Researcher: The target is SigE, a bacterial ECF sigma factor for RNA polymerase, and the binder is a nanobody, with both chains numbered sequentially.
Target: MEEKQLVKLAKGGDRRAFEALVSSCAKEIYNLALRLCGDRHKAQDIAQDAFVNAYKSIASFREDSPFSAWVRRIAVNAWKNTVRYEIRRFFTKHDSLDDNYESDDGEIKKQYASSDPPADKVLEDRQKNDSIYAVLALLNPDAREMIVLRDMEEKSYEEIAAMTGLNEGTVKSRIARAREAFKQKFIKMQGEKNES
Starting nanobody: QVQLVESGGGSVQAGGSLRLSCAASGSDFRRIVTGWYRQAPGKQRELVAAILSTGFILYADFVKGRFTISRDNAKNTVYLQMNSLKPEDTAVYYCKADMSEKRNYPDYENYWGQGTQVTVSS
Where is the site?

Modeller: It centres on a largely helical stretch of the target, from Trp79 to Phe91, which meets the binder's CDR2, CDR3 and nearby residues. Every structure and outcome here is computed, and no affinity is measured.

Researcher: Take S53R+F56G, in CDR2. Ser53 hydrogen-bonds to target Lys42 and Glu86, while Phe56 rests against target Trp79, Val83 and Leu139 through Pro141.

Modeller: Predicted affinity falls sharply, and no reliable pose emerges. Arginine may crowd the site, or glycine may loosen the loop and sacrifice too much packing.

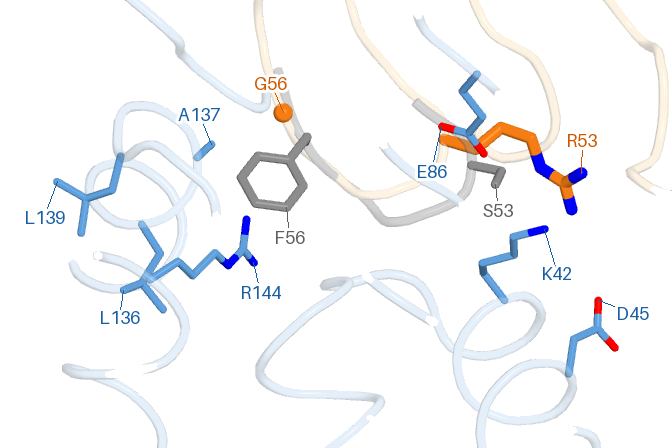
S53R+F56G near target Lys42, Glu86 and Leu139, with old side chains gray, new ones orange and target residues blue. Each close-up shows one of several predicted models, with close polar atoms joined by dashes; a bond that most other predictions lack is treated as absent in the text.

Researcher: From the start again, what about F56V+Y105R? Phe56 has those same contacts, and Tyr105 in CDR3 grazes target Tyr85.

Modeller: Computed binding goes up, making this the running best. Val56 keeps only target Val83, Arg105 brushes target Tyr85 and Arg89, and binder Asp61 reaches target Ser96. The aromatic ring seems dispensable, though neither edit can claim the gain alone.

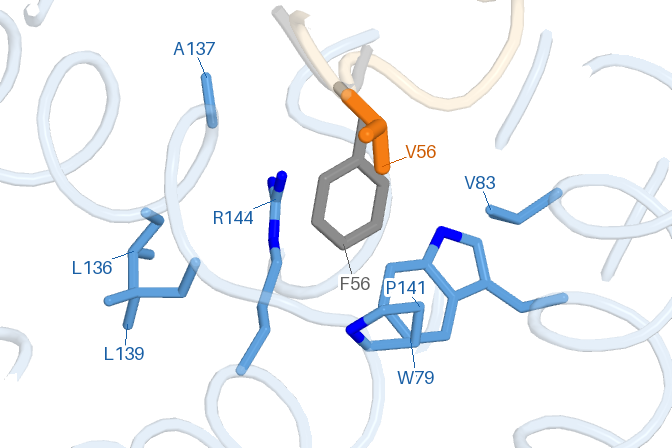
F56V beside target Trp79, Val83 and Pro141.

Researcher: And S53N+R103V? Ser53 bonds to target Lys42 and Glu86, and Arg103 in CDR3 now only skims target Asp49.

Modeller: This mutant is expected to be a weaker binder. Asn53 loses the hydrogen bonds, Val103 finds no steady partner, and the shifted pose breaks binder Ile57's backbone bond with target Ala137. Serine's short reach may suit this spot better.

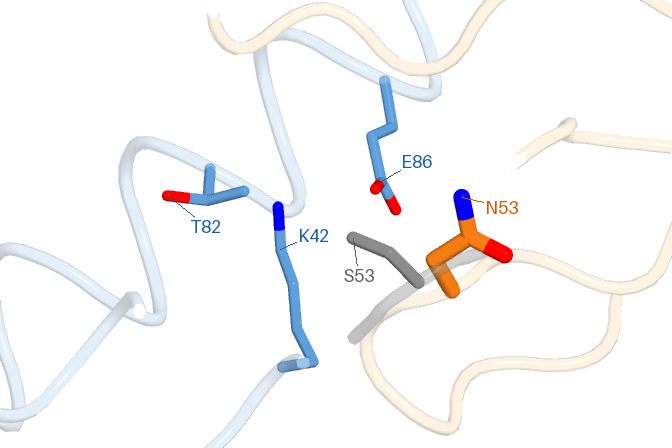
S53N beside target Lys42, Thr82 and Glu86.

Researcher: Consider T54A+D98N+Y108I+N110D. Thr54 in CDR2 sits against target Trp79, Thr82 and Val83. In CDR3, Asp98 salt-bridges target Arg89 and touches Phe90, Tyr108 leans on that arginine, and Asn110 has no lasting contact.

Modeller: Together they are predicted to strengthen binding, and all join the running best. The pose shifts, and Ala54 makes backbone hydrogen bonds with target Trp79 and Glu86. Asn98 and Ile108 bond to target Arg89 through backbone atoms, while Asp110 grazes target His94. Alanine may let CDR2 settle closer, but no edit is isolated.

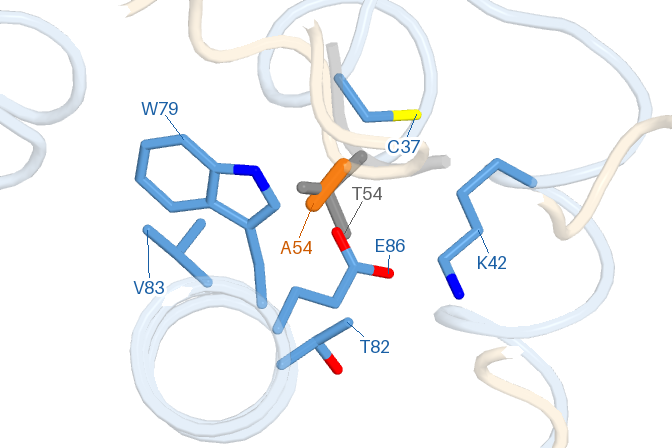
T54A among target Trp79, Thr82, Val83 and Glu86.

Researcher: What does K102P+R103D do? Neither CDR3 residue holds the target steadily in the running best.

Modeller: Predicted affinity is about level, so the running best stands. Despite a shift in pose, Pro102 merely brushes target Tyr85 and Asp103 stays free. These positions probably contribute little here.

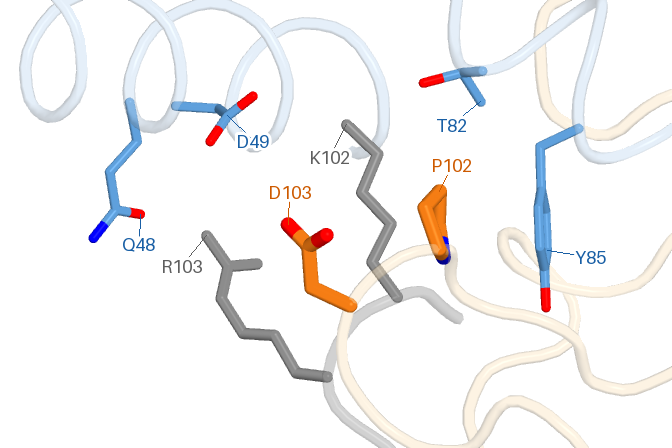
K102P+R103D near target Asp49 and Tyr85.

Researcher: How about L52I+K96S? Leu52 in CDR2 nestles against target Val83, Glu86 and Ile87. Lys96 in CDR3 lies on target Phe90 and bonds to its backbone.

Modeller: Computed binding drops steeply, and both edits are discarded. Ile52 misses target Val83, Ser96 bonds to target Lys93 instead of Phe90, and binder Tyr37 loses target Asp95. Isoleucine's earlier branch may fit poorly, and serine probably lacks lysine's reach.

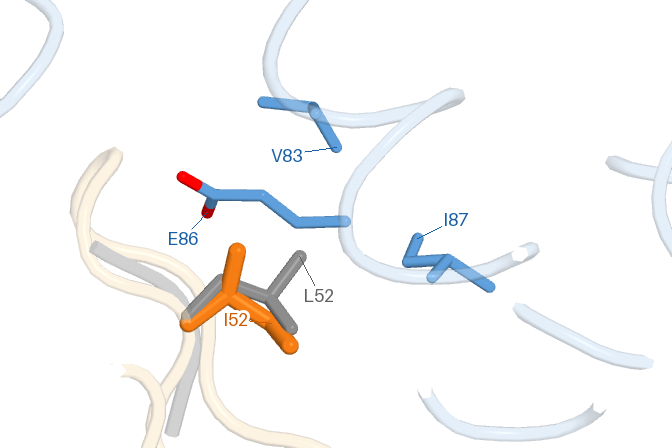
L52I beside target Val83, Glu86 and Ile87.

Researcher: Take A54T+N98D+R103P+I108Y, which restores three original residues. Ala54 bonds to target Trp79 and Glu86, Asn98 and Ile108 bond to target Arg89, and Arg103 is free.

Modeller: The mutant is expected to be a much weaker binder and is set aside. Those backbone bonds vanish, although Pro103 meets target Tyr85 and Tyr108 bonds to target Lys93. That suggests the reverted positions matter collectively, but proline could also distort CDR3.

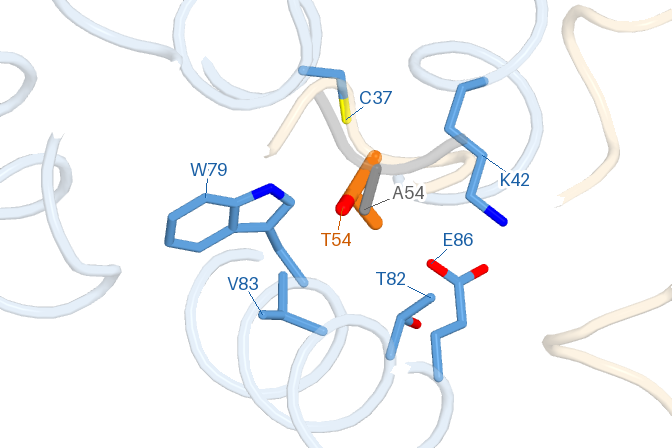
A54T among target Trp79, Thr82, Val83 and Glu86.

Researcher: What of M99I+E109R, in CDR3? Neither old residue has a stable target partner.

Modeller: Predicted affinity rises, and both edits enter the running best. Ile99 remains out of contact and Arg109 only skims target Arg89. In the shifted pose, binder Arg30 replaces Arg31 in a salt bridge with target Asp45, and binder Ile32 meets target Glu86. The edited residues' own contacts don't explain the gain.

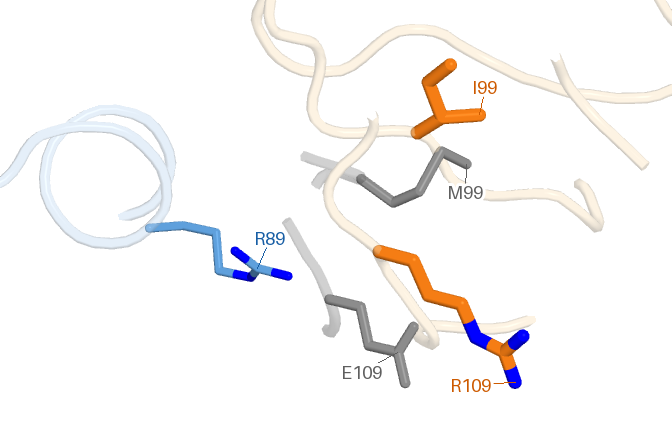
M99I+E109R near target Arg89.

Researcher: And G35A+I108V? Gly35 in CDR1 grazes target Phe90, while Ile108 touches target Tyr85 and makes a backbone bond with Arg89.

Modeller: The pair is predicted to weaken binding and isn't kept. Val108 trades those contacts for target Phe90, and Ala35 has no steady partner. Binder Ala50 loses its packing with Phe90, and binder Lys96 its hydrogen bond, so the fit around that ring may be disturbed.

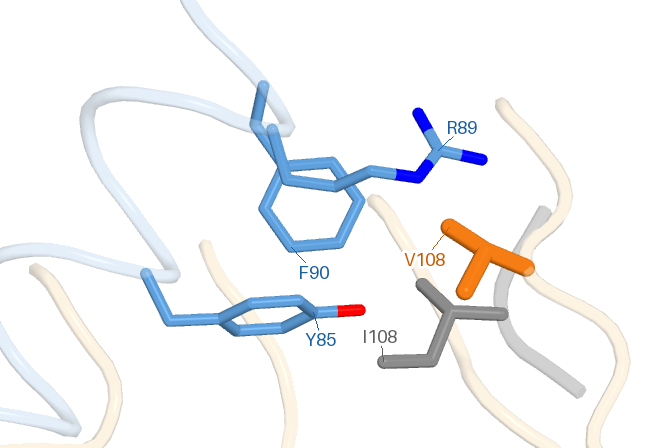
I108V beside target Tyr85, Arg89 and Phe90.

Researcher: Consider L52Y+G55W, in CDR2. Leu52 covers target Val83, Glu86 and Ile87, and Gly55's backbone bonds to target Arg144.

Modeller: Computed binding goes far down, with no trustworthy pose, so neither stays. Two bulky rings probably overfill this close-fitting loop, though either might be responsible.

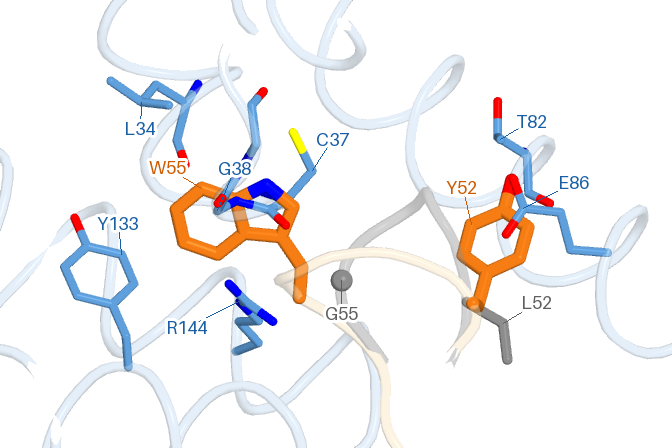
L52Y+G55W laid onto the earlier design's pose, near target Cys37, Glu86 and Arg144.

Researcher: What happens with I108N+D110E? Ile108 contacts target Tyr85 and Arg89, and Asp110 now salt-bridges that arginine.

Modeller: Predicted affinity hardly moves, leaving the running best unchanged. Asn108 only brushes those residues and Glu110 loses the bridge. Binder Asn98 regains its bond to target Arg89's backbone as the pose shifts, which may compensate.

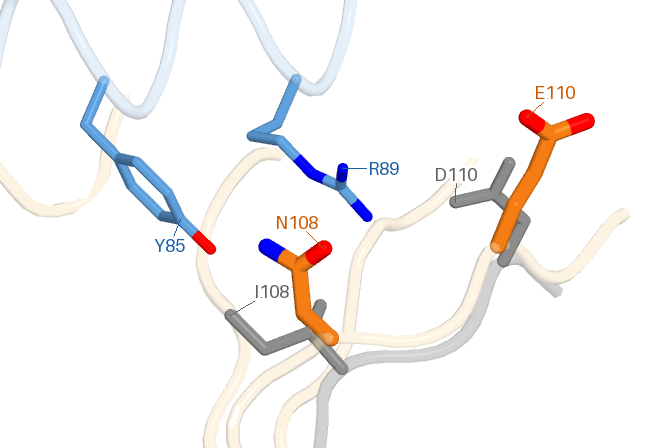
I108N+D110E beside target Tyr85 and Arg89.

Researcher: Take A50G+L52M+S53K+I108W. In CDR2, Ala50 touches target Phe90 and Phe91, Leu52 spans target Val83, Glu86 and Ile87, and Ser53 bonds to Glu86. Ile108 still meets target Tyr85 and Arg89.

Modeller: These are predicted to weaken binding greatly, and none is retained. Gly50 scarcely reaches target Phe90, Met52 swaps Val83 for Phe90, and Trp108 packs against the same residues without the backbone bond. Lys53 gains a salt bridge to target Asp39, and binder Arg103 one to target Asp49, but these apparently cannot offset the altered fit.

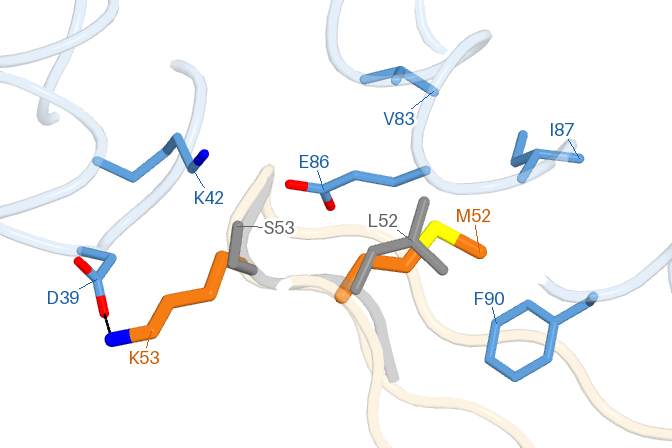
L52M+S53K near target Asp39, Val83, Glu86 and Phe90, with the old binder laid onto the new pose.

Researcher: How does V33A+Y59F fare? Val33 in CDR1 touches target Glu86 and Phe90. Tyr59 in CDR2 rests on target Leu138 and pairs backbone to backbone with target Asp98.

Modeller: Computed binding stays about the same, and the running best holds. Phe59 preserves both interactions, so the hydroxyl seems unnecessary. Ala33 keeps only target Phe90 and binder Leu52 slips off target Val83, at little apparent cost.

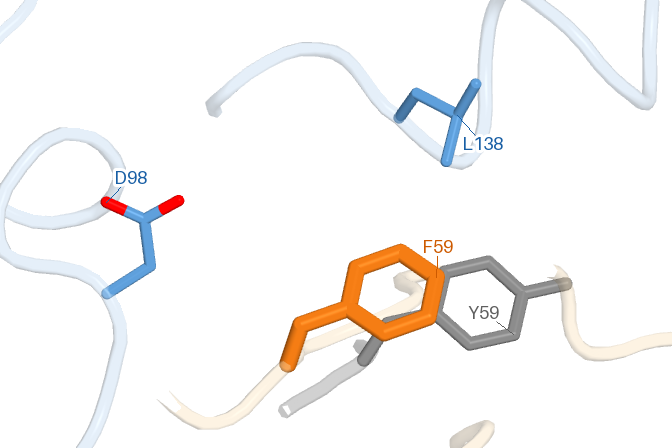
Y59F beside target Asp98 and Leu138.

Researcher: And A54V+Y59K? Ala54 has backbone bonds to target Trp79 and Glu86 and lies against Thr82 and Val83. Tyr59 holds target Asp98 and Leu138.

Modeller: Predicted affinity falls, so neither is adopted. Val54 touches more of the target, including Cys37 and Lys42, yet loses the Glu86 bond. Lys59 abandons both partners for target Asn100. Like threonine, valine may be too bulky at 54, though losing the ring at 59 could matter too.

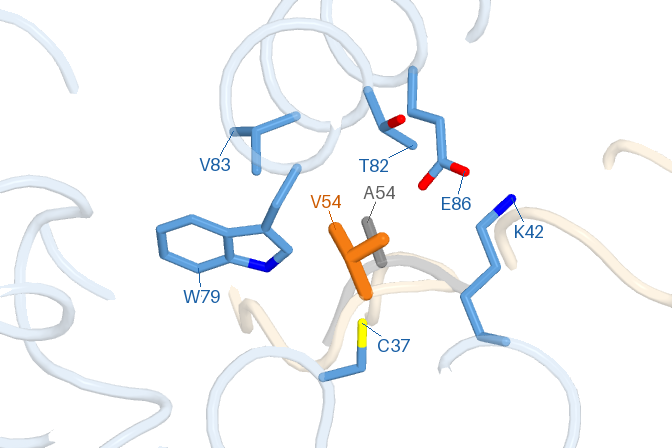
A54V among target Cys37, Lys42, Trp79 and Glu86.

Researcher: What about L52K+D110Q? Leu52 sits against target Val83, Glu86 and Ile87, and Asp110 pairs with target Arg89.

Modeller: This is expected to be a far weaker binder, and no dependable pose is found. Losing the salt bridge was tolerated earlier, so suspicion falls on placing lysine's charge against a largely hydrophobic patch.

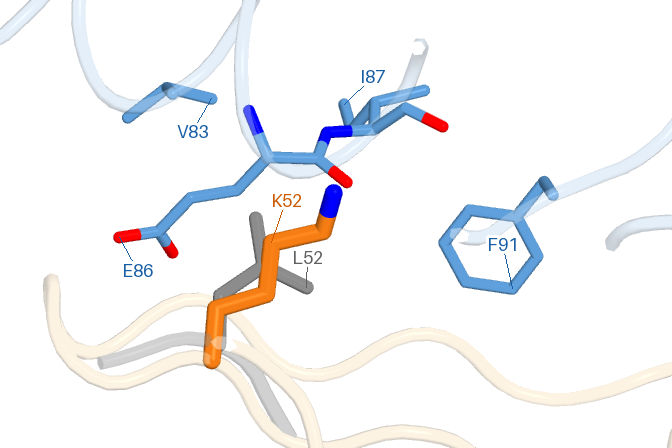
L52K laid onto the earlier design's pose, near target Val83, Glu86, Ile87 and Phe91.

Researcher: Which design comes out best overall?

Modeller: The one carrying T54A+F56V+D98N+M99I+Y105R+Y108I+E109R+N110D. Its modelled interface is confident, and it is predicted to bind far more strongly than the start.
Its sequence: QVQLVESGGGSVQAGGSLRLSCAASGSDFRRIVTGWYRQAPGKQRELVAAILSAGVILYADFVKGRFTISRDNAKNTVYLQMNSLKPEDTAVYYCKANISEKRNRPDIRDYWGQGTQVTVSS

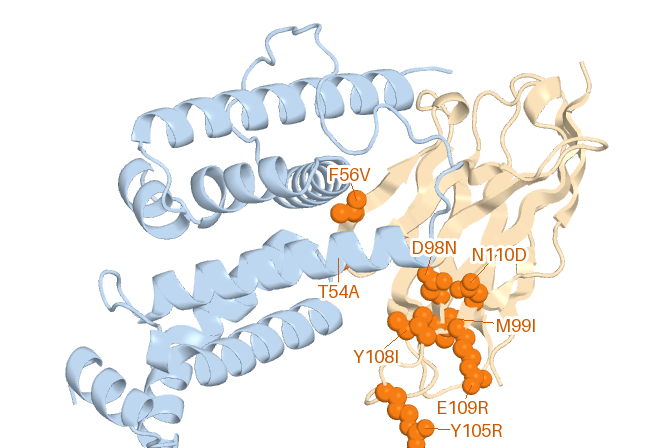
The whole final complex, with the target pale blue, the binder pale orange and side chains that differ from the start as orange spheres.

Researcher: So what does this target want from a binder?

Modeller: The predictions favor a compact CDR2 against the target's Trp79 to Ile87 stretch: leucine at 52, serine at 53 bonding to target Glu86, and small residues at 54 and 55 that allow backbone bonds. Valine suffices at 56, and either tyrosine or phenylalanine at 59 covers target Leu138.

They also favor keeping binder Tyr37, Ala50, Lys96 and Asn98 around target Phe90. Binder Ile108 and Asp110 engage target Arg89 but appear replaceable together, and binder positions 102 and 103 tolerate a change of charge.

Avoid replacing binder Leu52 or Ser53, or adding bulk at 54 and 55. Every such mutant has lower predicted affinity, although each carries other edits too, and extra contacts or salt bridges do not rescue those that gain them.